# Minibinder mutations against a hemolysin activation/secretion protein

The target is the hemolysin activation/secretion protein from Serpentinimonas.

Target sequence: MQKRYLMAALLGLSMIGFNAHAHGAPKAQHGGVVQVAADLGFELVARGAQAQIFVDDHGKPANVSQMTGQLTVLQGATRTQGALAPAGPNMLQANVQLAPGARAVATINRPNQPAITVRFVVK

Starting binder sequence: SEAERIIARLRELLELLEAGEAGDEAWDEFYRLIEELKRRFARAGDTKLQSTITDMYFRVEDAERRQ

The two are predicted to dock like this:
Amino acid sequence: MQKRYLMAALLGLSMIGFNAHAHGAPKAQHGGVVQVAADLGFELVARGAQAQIFVDDHGKPANVSQMTGQLTVLQGATRTQGALAPAGPNMLQANVQLAPGARAVATINRPNQPAITVRFVVK
Amino acid sequence: SEAERIIARLRELLELLEAGEAGDEAWDEFYRLIEELKRRFARAGDTKLQSTITDMYFRVEDAERRQ
């Protein structure tokens, strides 16, 4: 019992703390939350009725012109979804609203490569 | 198929994780298998598989928060 609680607490804290602090992830440049996946940095930013994802390649803007995907957002019991598409030189955008505390999963597709899945908690 | 077998095992693991009765090995196996499923099978155009993976991440996050 006690060992299970400790492991579950560490796993839960590691997931939250890991996303916010422990990975040596690139610093947020647009006021969003940063996660690392597939050797790239992803910063999720709320912009009114839109969500933006900025993609960083080892400190440099990544080429997103061939990237597409979906952003799924869960806020309480409400689930919304929007297509991710290039909307700037290193930016993907979806027509979904982000609220603080919402959970999001981005699925990002690239030609001839496995899909990238990135998890976020909106701050 | 191999993907279907991995998905079935992931669903079994999720039930254990959600029930609050899973040991460390079940948590480790879940994260190892979901990464394997993504790496081996998740491709552009397979929106059903991508949705399945997304739903599993929301479920496992719920289980984590309840621990």
């Amino acid at each position: 019992m006690q060992k299970r609680y400790l492991m579950a607490a560490l796993l839960g804290l590691s997931m939250i703390g890991f996303n916010a602090h422990a990975h040596g992830a690139p610093k947020a440049q647009h006021g969003g939350v940063v996660q690392v996946a597939a050797d790239l940095g992803f910063e999720l930013v709320a912009r009114g009725a839109q969500a933006q994802i900025f993609v960083d390649d080892h400190g440099k803007p990544a080429n997103v012109s061939q990237m597409t995907g979906q952003l799924t957002v869960l806020q309480g019991a409400t689930r919304t979804q929007g297509a991710l598409a290039p909307a700037g030189p290193n930016m993907l955008q979806a027509n979904v609203q982000l609220a603080p505390g919402a959970r999001a999963v981005a699925t990002i597709n690239r030609p001839n490569q496995p899909a990238i899945t990135v998890r976020f908690v909106v701050k | 198929s191999e993907a279907e077998r991995i998905i079935a095992r992931l669903r079994e693991l999720l039930e254990l994780l959600e029930a609050g009765e899973a040991g460390d090995e079940a948590w480790d196996e879940f994260y190892r298998l979901i990464e394997e499923l993504k790496r081996r099978f998740a491709r552009a155009g397979d929106t059903k598989l991508q949705s399945t993976i997304t739903d599993m991440y929301f479920r496992v996050e719920d289980a984590e928060r309840r621990q």

All structures and binding changes described here are computational predictions, and none has been checked by experiment.

## 1. Asp28→Glu

Asp28→Glu leaves predicted binding about the same. In helix 2 of the binder, neither side chain makes a lasting contact with the target, so the extra length has little to act on. The starting design remains the reference, the best design so far.

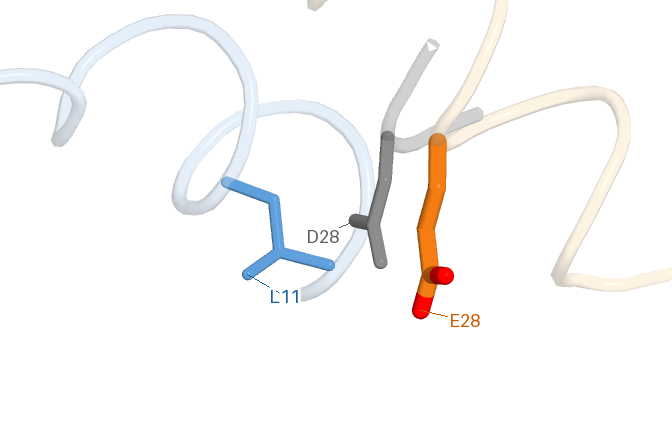
Asp28→Glu and target Leu11, with the old side chain in gray, the new one in orange and target residues in blue. Only one of the repeated predictions is pictured each time, with dashes for its possible hydrogen bonds; the text counts only contacts that most of the models share.

## 2. Ile53→Asn

With Ile53→Asn, predicted binding is much weaker. The isoleucine in helix 3 only grazes target Thr117, and the mutant cannot be placed reliably on the target. So small a contact hardly explains the loss; polar asparagine may instead disturb the binder's own hydrophobic packing. The reference stands.

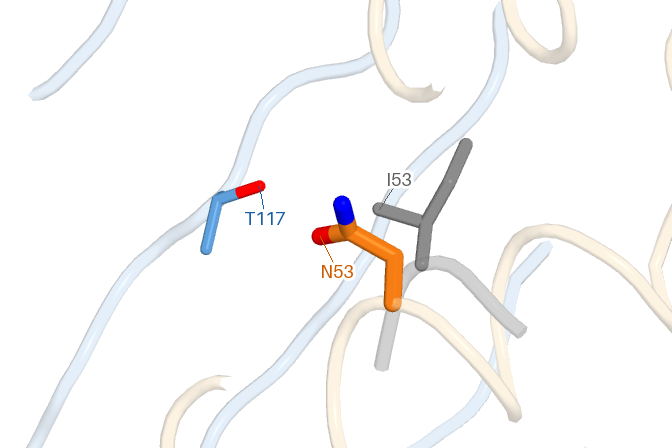
Ile53→Asn with target Thr117.

## 3. Glu61→Lys and Arg65→Phe

Together, Glu61→Lys and Arg65→Phe are predicted to diminish binding sharply, and no dependable complex emerges. Binder Glu61, in helix 3, lies against target Arg103 and forms a salt bridge with it, so lysine would turn attraction into repulsion. Phenylalanine removes the positive charge that Arg65 holds near the same arginine, but its effect cannot be separated here. Both mutations are discarded.

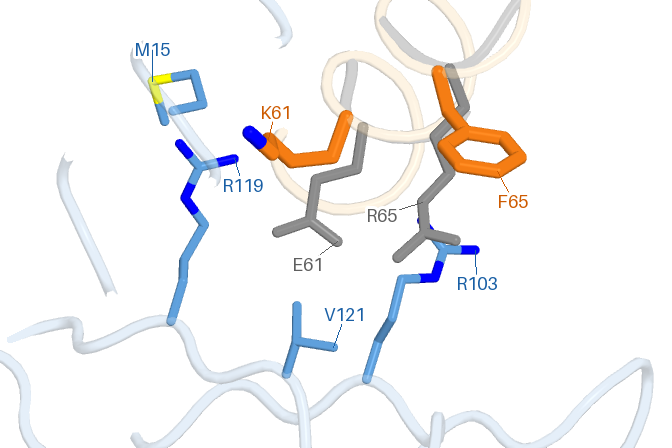
Glu61→Lys and Arg65→Phe, laid onto the reference pose, with target Arg103, Arg119 and Val121.

## 4. Arg39→Asn and Ala42→Ile

Arg39→Asn with Ala42→Ile, both in helix 2, is expected to reduce affinity. Binder Arg39 only brushes target Pro114, while Ala42 forms a backbone-to-backbone hydrogen bond with target Ala115. The mutant's placement is uncertain. Bulky, branched isoleucine may obstruct that close approach, though either mutation could be responsible. Neither is kept.

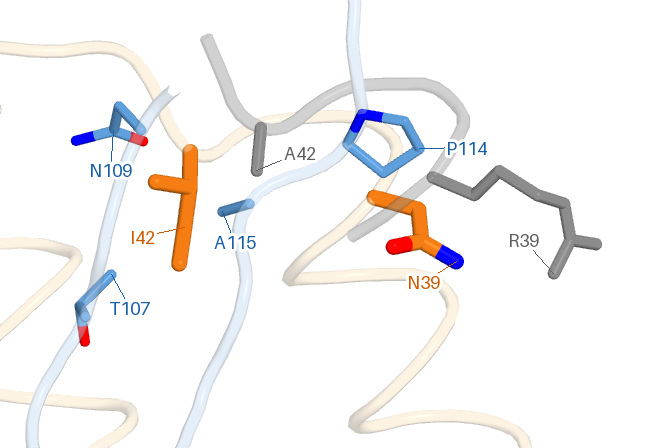
Ala42→Ile and Arg39→Asn with target Asn109, Pro114 and Ala115.

## 5. Asp24→Pro and Ala42→Gly

Asp24→Pro with Ala42→Gly is predicted to strengthen binding. Binder position 24 trades a faint contact with target Lys3 for one with Met7, and Gly42 keeps the backbone hydrogen bond to target Ala115. These contacts do not explain the gain. Proline may steady the start of helix 2, or glycine may ease the turn at its end. The double mutant becomes the reference.

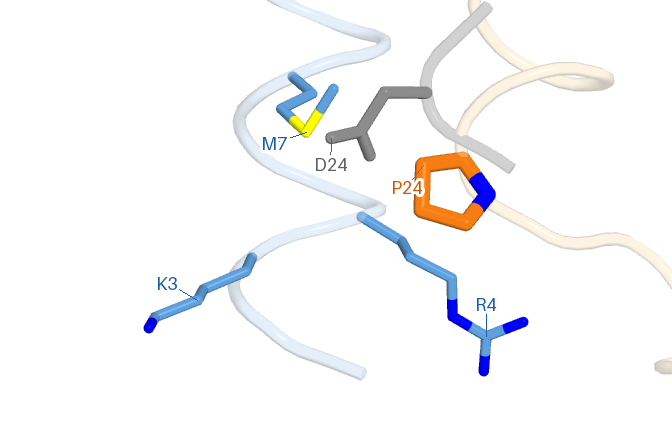
Asp24→Pro with target Lys3, Arg4 and Met7.

## 6. Arg43→Met and Ser51→Gln

Predicted binding is stronger with Arg43→Met and Ser51→Gln. In the reference, neither binder residue has a persistent target contact. Met43, in the loop before helix 3, now rests against the target loop at Asn112, Gln113 and Pro114, while Gln51 in helix 3 lightly touches target Gln70 and Gln81.

Methionine's flexible, nonpolar chain plausibly suits the proline ring and its neighbors. However, the binder also shifts, and neither mutation is tested alone. Both are carried forward.

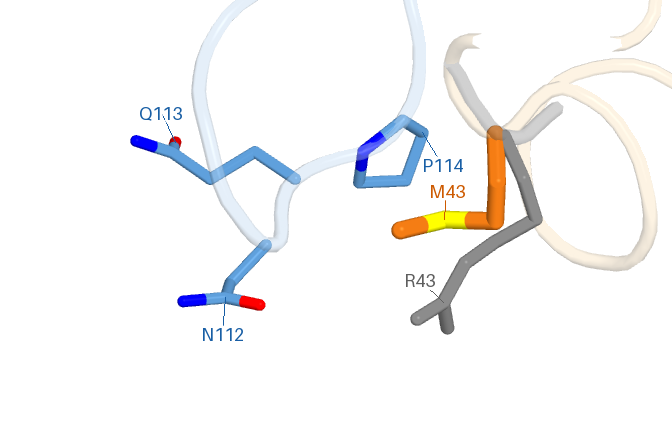
Arg43→Met with target Asn112, Gln113 and Pro114.

## 7. Phe58→Tyr and Glu64→Arg

The predicted effect of Phe58→Tyr with Glu64→Arg is strongly negative, and the binder no longer settles in a credible position. From helix 3, Phe58 nestles among the target strand residues Thr72, Leu74, Arg79, Arg103, Ala104 and Val105, with a backbone hydrogen bond to Arg103. Binder Glu64 forms a salt bridge with target Arg119 in this reference.

An added hydroxyl may fit poorly in the snug site, and Arg64 would face a like charge. The pair does not reveal each one's share, and it is dropped.

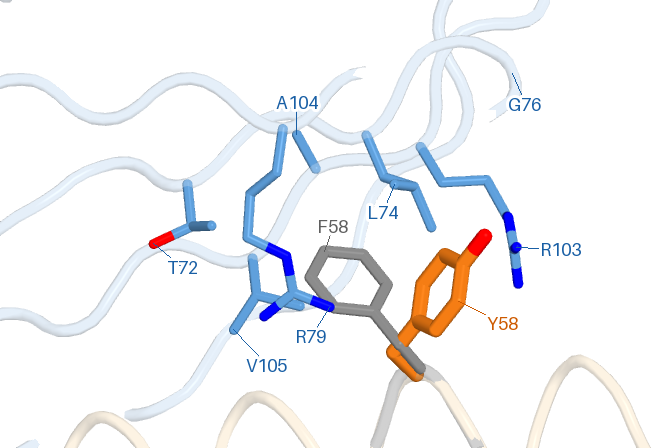
Phe58→Tyr, laid onto the reference pose, with target Thr72, Leu74, Arg103 and Val105.

## 8. Arg32→Ile and Glu61→Val

Arg32→Ile plus Glu61→Val is predicted to weaken binding greatly, leaving no trustworthy arrangement of the complex. Binder Arg32, in helix 2, has no stable target contact to lose. Valine, however, cannot replace the salt bridge from Glu61 to target Arg103, which makes position 61 the likelier cause. The reference is unchanged.

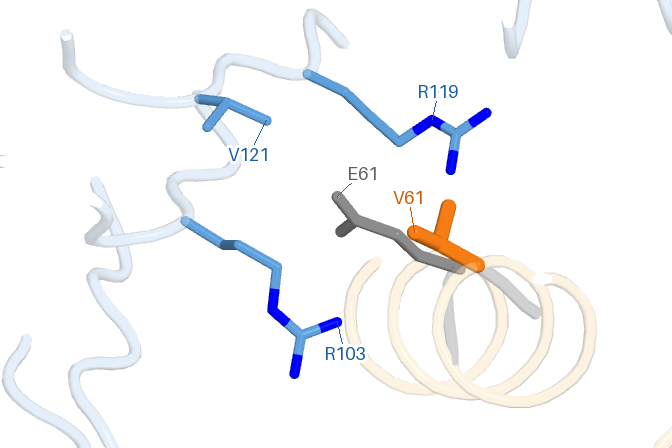
Glu61→Val, laid onto the reference pose, with target Arg103, Arg119 and Val121.

## 9. Ile6→Leu

Ile6→Leu is expected to leave affinity essentially unchanged. It exchanges similar hydrophobic side chains in binder helix 1, and neither engages the target consistently. The reference keeps Ile6.

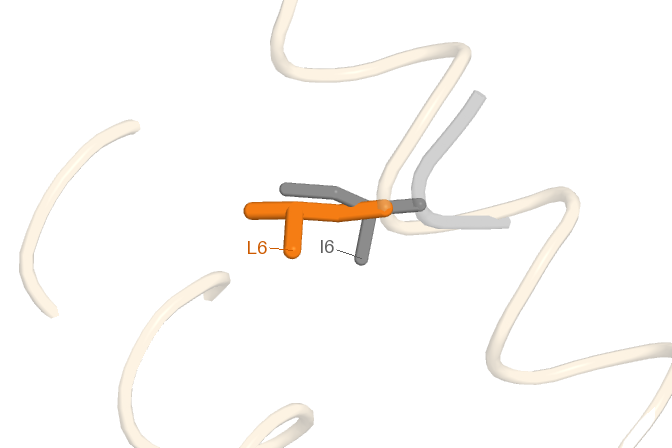
Ile6→Leu, with no target residue close enough to be drawn.

## 10. Glu64→Arg

Glu64→Arg alone is expected to reduce affinity severely. The salt bridge to target Arg119 disappears, the binder moves, and Arg64 lies against target Leu11 instead. Binder Glu61 also loses its salt bridge to target Arg103, so charge reversal at one site seems to unsettle its neighbor. This mutation could account for the loss in mutant 7, leaving the effect of Tyr58 unknown. Glu64 stays.

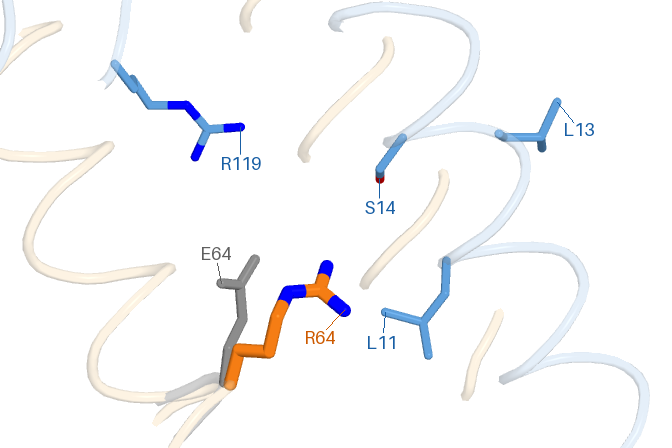
Glu64→Arg with target Leu11, Leu13, Ser14 and Arg119.

## 11. Thr54→Lys

Predicted binding is far weaker with Thr54→Lys, and the mutant has no well-defined place on the target. Binder Thr54, in helix 3, fits against target Thr72 and Val105. Long, charged lysine is probably hard to accommodate where a compact side chain meets these strands. It is not adopted.

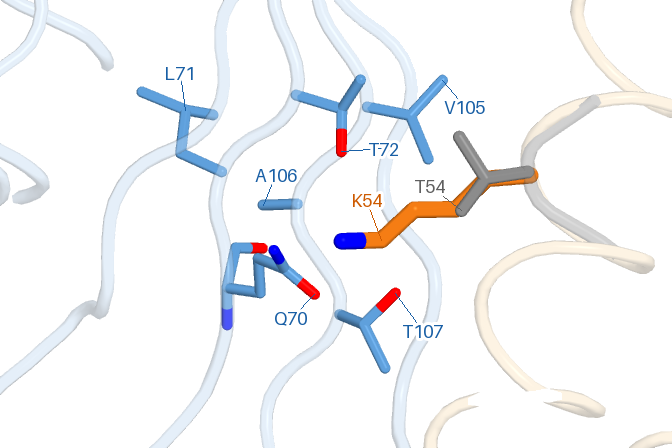
Thr54→Lys, laid onto the reference pose, with target Thr72, Val105 and Thr107.

## 12. Ala44→Pro

Ala44→Pro is predicted to boost binding. Both residues sit against target Asn109 from the binder loop, so no new partner explains the gain. Proline restricts backbone motion and may hold the loop, including neighboring Met43, in a shape that suits the target. This mutant is the new reference.

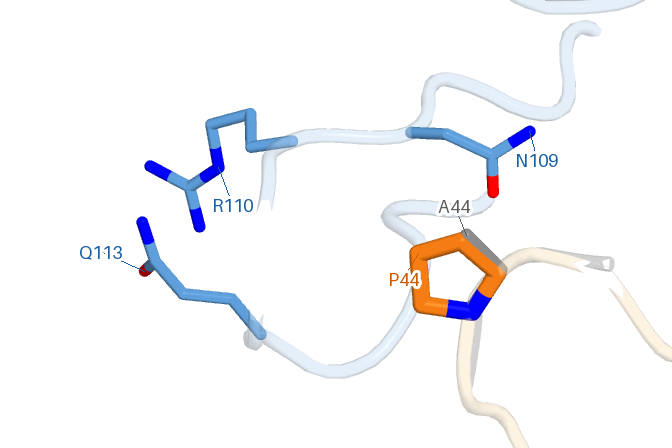
Ala44→Pro with target Asn109, Arg110 and Gln113.

## 13. Tyr31→Phe and Glu61→Asp

Tyr31→Phe with Glu61→Asp has a strongly negative predicted effect. The binder shifts, and position 31 in helix 2 swaps a marginal contact with target Tyr5 for one with Arg119. Asp61 only skims target Arg103 and Arg119, without the salt bridge, and binder Phe58 loses its backbone hydrogen bond to Arg103. The shorter acid may be partly responsible, but the mutations are confounded. Neither is retained.

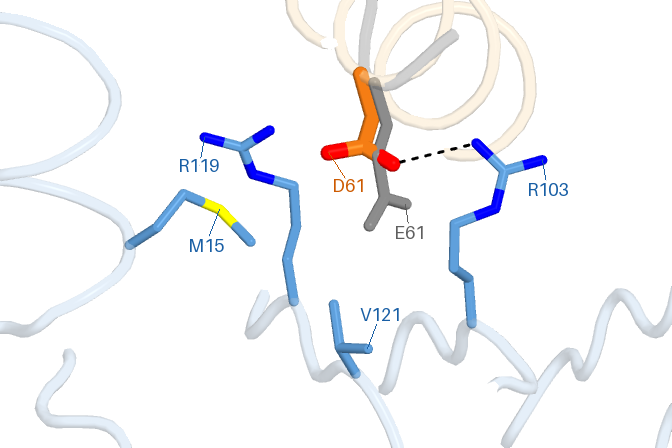
Glu61→Asp with target Arg103, Arg119 and Val121.

## 14. Glu61→Asp

By itself, Glu61→Asp is predicted to weaken binding, though less than the preceding pair. Aspartate keeps the salt bridge with target Arg103 but lacks glutamate's close packing against it. The backbone hydrogen bond from binder Phe58 and the packing of binder Arg65 against that arginine are also lost. Length therefore appears to matter along with charge, and Tyr31→Phe probably adds to the loss in mutant 13. Glu61 remains.

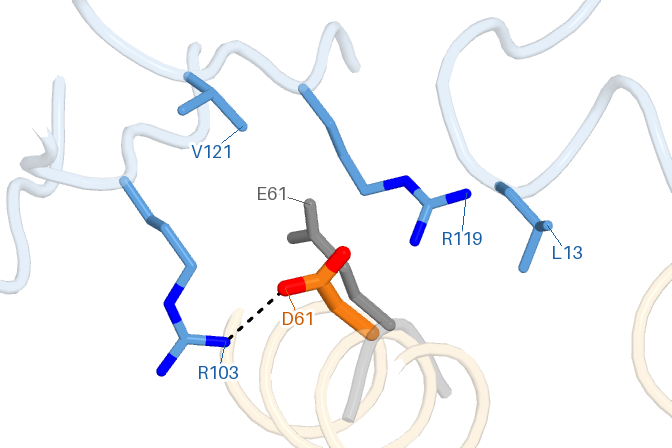
Glu61→Asp with target Leu13, Arg103, Arg119 and Val121.

## 15. Glu61→Lys

Glu61→Lys on its own is predicted to diminish binding drastically. No reliable binding position is found, consistent with repulsion replacing the salt bridge to target Arg103. The reversal could explain mutant 3 without any contribution from Phe65. The reference holds.

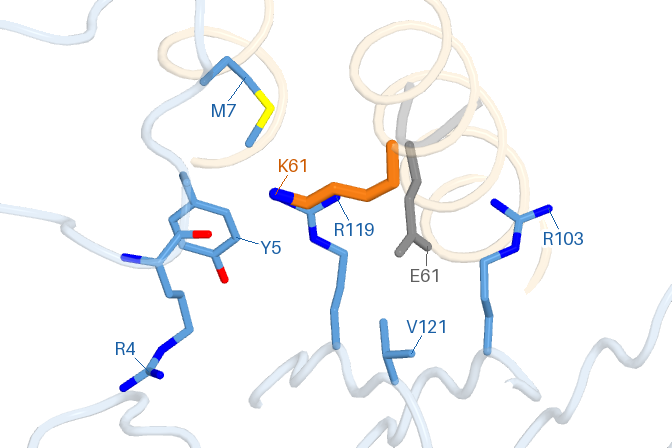
Glu61→Lys, laid onto the reference pose, with target Arg103, Arg119 and Val121.

## 16. Tyr31→Phe and Gln50→Leu

With Tyr31→Phe and Gln50→Leu, predicted binding is much weaker. Binder Gln50, in helix 3, lies against target Thr107 and hydrogen-bonds to Asn109. Leucine keeps the Thr107 contact and reaches Ala115, but cannot form that bond. Binder position 31 again exchanges a slight touch on target Tyr5 for one on Arg119, and Phe58 loses contact with target Ala104. Either mutation may contribute, and both are set aside.

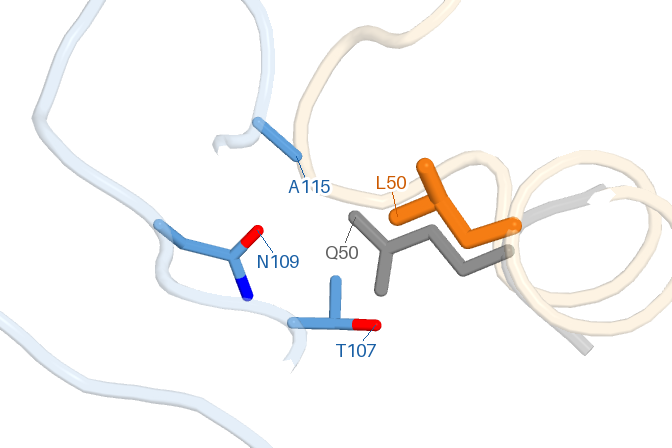
Gln50→Leu with target Thr107, Asn109 and Ala115.

## 17. Gln50→Leu

Gln50→Leu alone is expected to reduce affinity steeply, so a large loss does not require Phe31. Leucine again meets target Thr107 and Ala115, the hydrogen bond to Asn109 is absent, and the binder is displaced. Glutamine's amide seems to help position the helix in a way that added nonpolar contact cannot. Gln50 is kept.

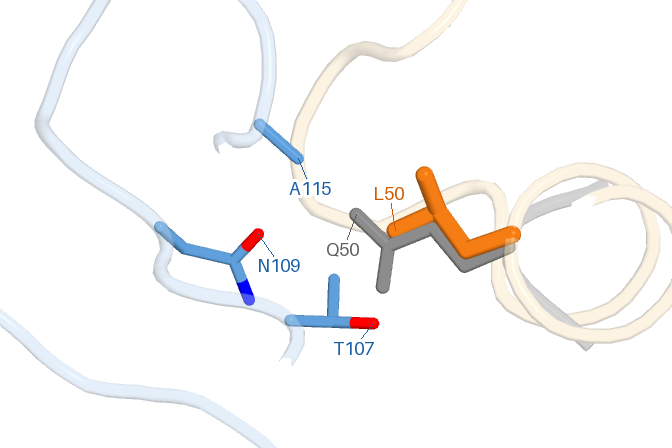
Gln50→Leu alone, with target Thr107, Asn109 and Ala115.

## 18. Phe58→Leu and Glu61→Thr

Phe58→Leu with Glu61→Thr is predicted to weaken binding. Leu58 retains the backbone hydrogen bond to target Arg103 and contact with Arg103 and Val105, but no longer reaches Thr72, Leu74 or Ala104. Thr61 touches target Arg103 and hydrogen-bonds to Arg119, without a salt bridge. The binder shifts, and its Arg65 stops resting against Arg103. Both the less filled site and the missing charge may contribute. The mutant is not kept.

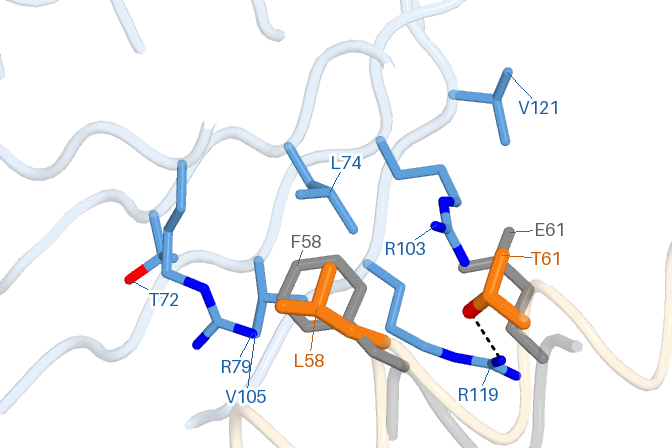
Phe58→Leu and Glu61→Thr with target Thr72, Leu74, Arg103, Val105 and Arg119.

## What this target wants from a binder

The best design is mutant 12, which carries Asp24→Pro, Ala42→Gly, Arg43→Met, Ala44→Pro and Ser51→Gln. Its predicted binding is far stronger than that of the starting design, and its interface is modelled with confidence.

Final binder sequence: SEAERIIARLRELLELLEAGEAGPEAWDEFYRLIEELKRRFGMPGDTKLQQTITDMYFRVEDAERRQ

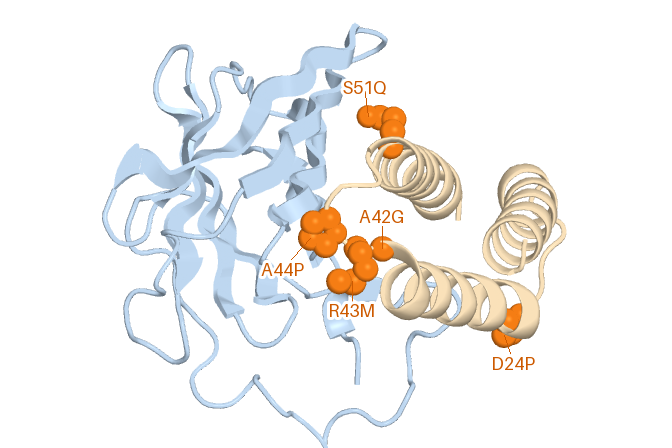
The final complex, with the target in pale blue, the binder in pale orange and side chains that differ from the start as orange spheres.

The predictions favor a helix 3 that lays acidic side chains against the arginines of the target's strands. Binder Glu61 pairs with Arg103, and Glu64 with Arg119; no replacement tried at position 61 matches glutamate. Asp55 and Asp62 also form salt bridges, with target Arg79 and Arg103 respectively, but are untested.

Along the same helix, the favored design has compact Thr54 against target Thr72 and Val105, an amide at position 50 for target Asn109, and hydrophobic Ile53. Phe58 fills the site around target Leu74 and Val105, although it is changed only in pairs. Tyr57, never varied, covers target Thr117 and Arg119.

Near the target's loop, the predictions favor a small residue at binder position 42 with its backbone bonded to Ala115, methionine at 43 against Asn112 to Pro114, and proline at 44 against Asn109. Of these, only the proline's benefit is isolated.

The predictions argue against positive charge at binder positions 54, 61 or 64, a shorter or neutral side chain at 61, asparagine at 53, and trading the hydrogen bond of Gln50 for hydrophobic contact.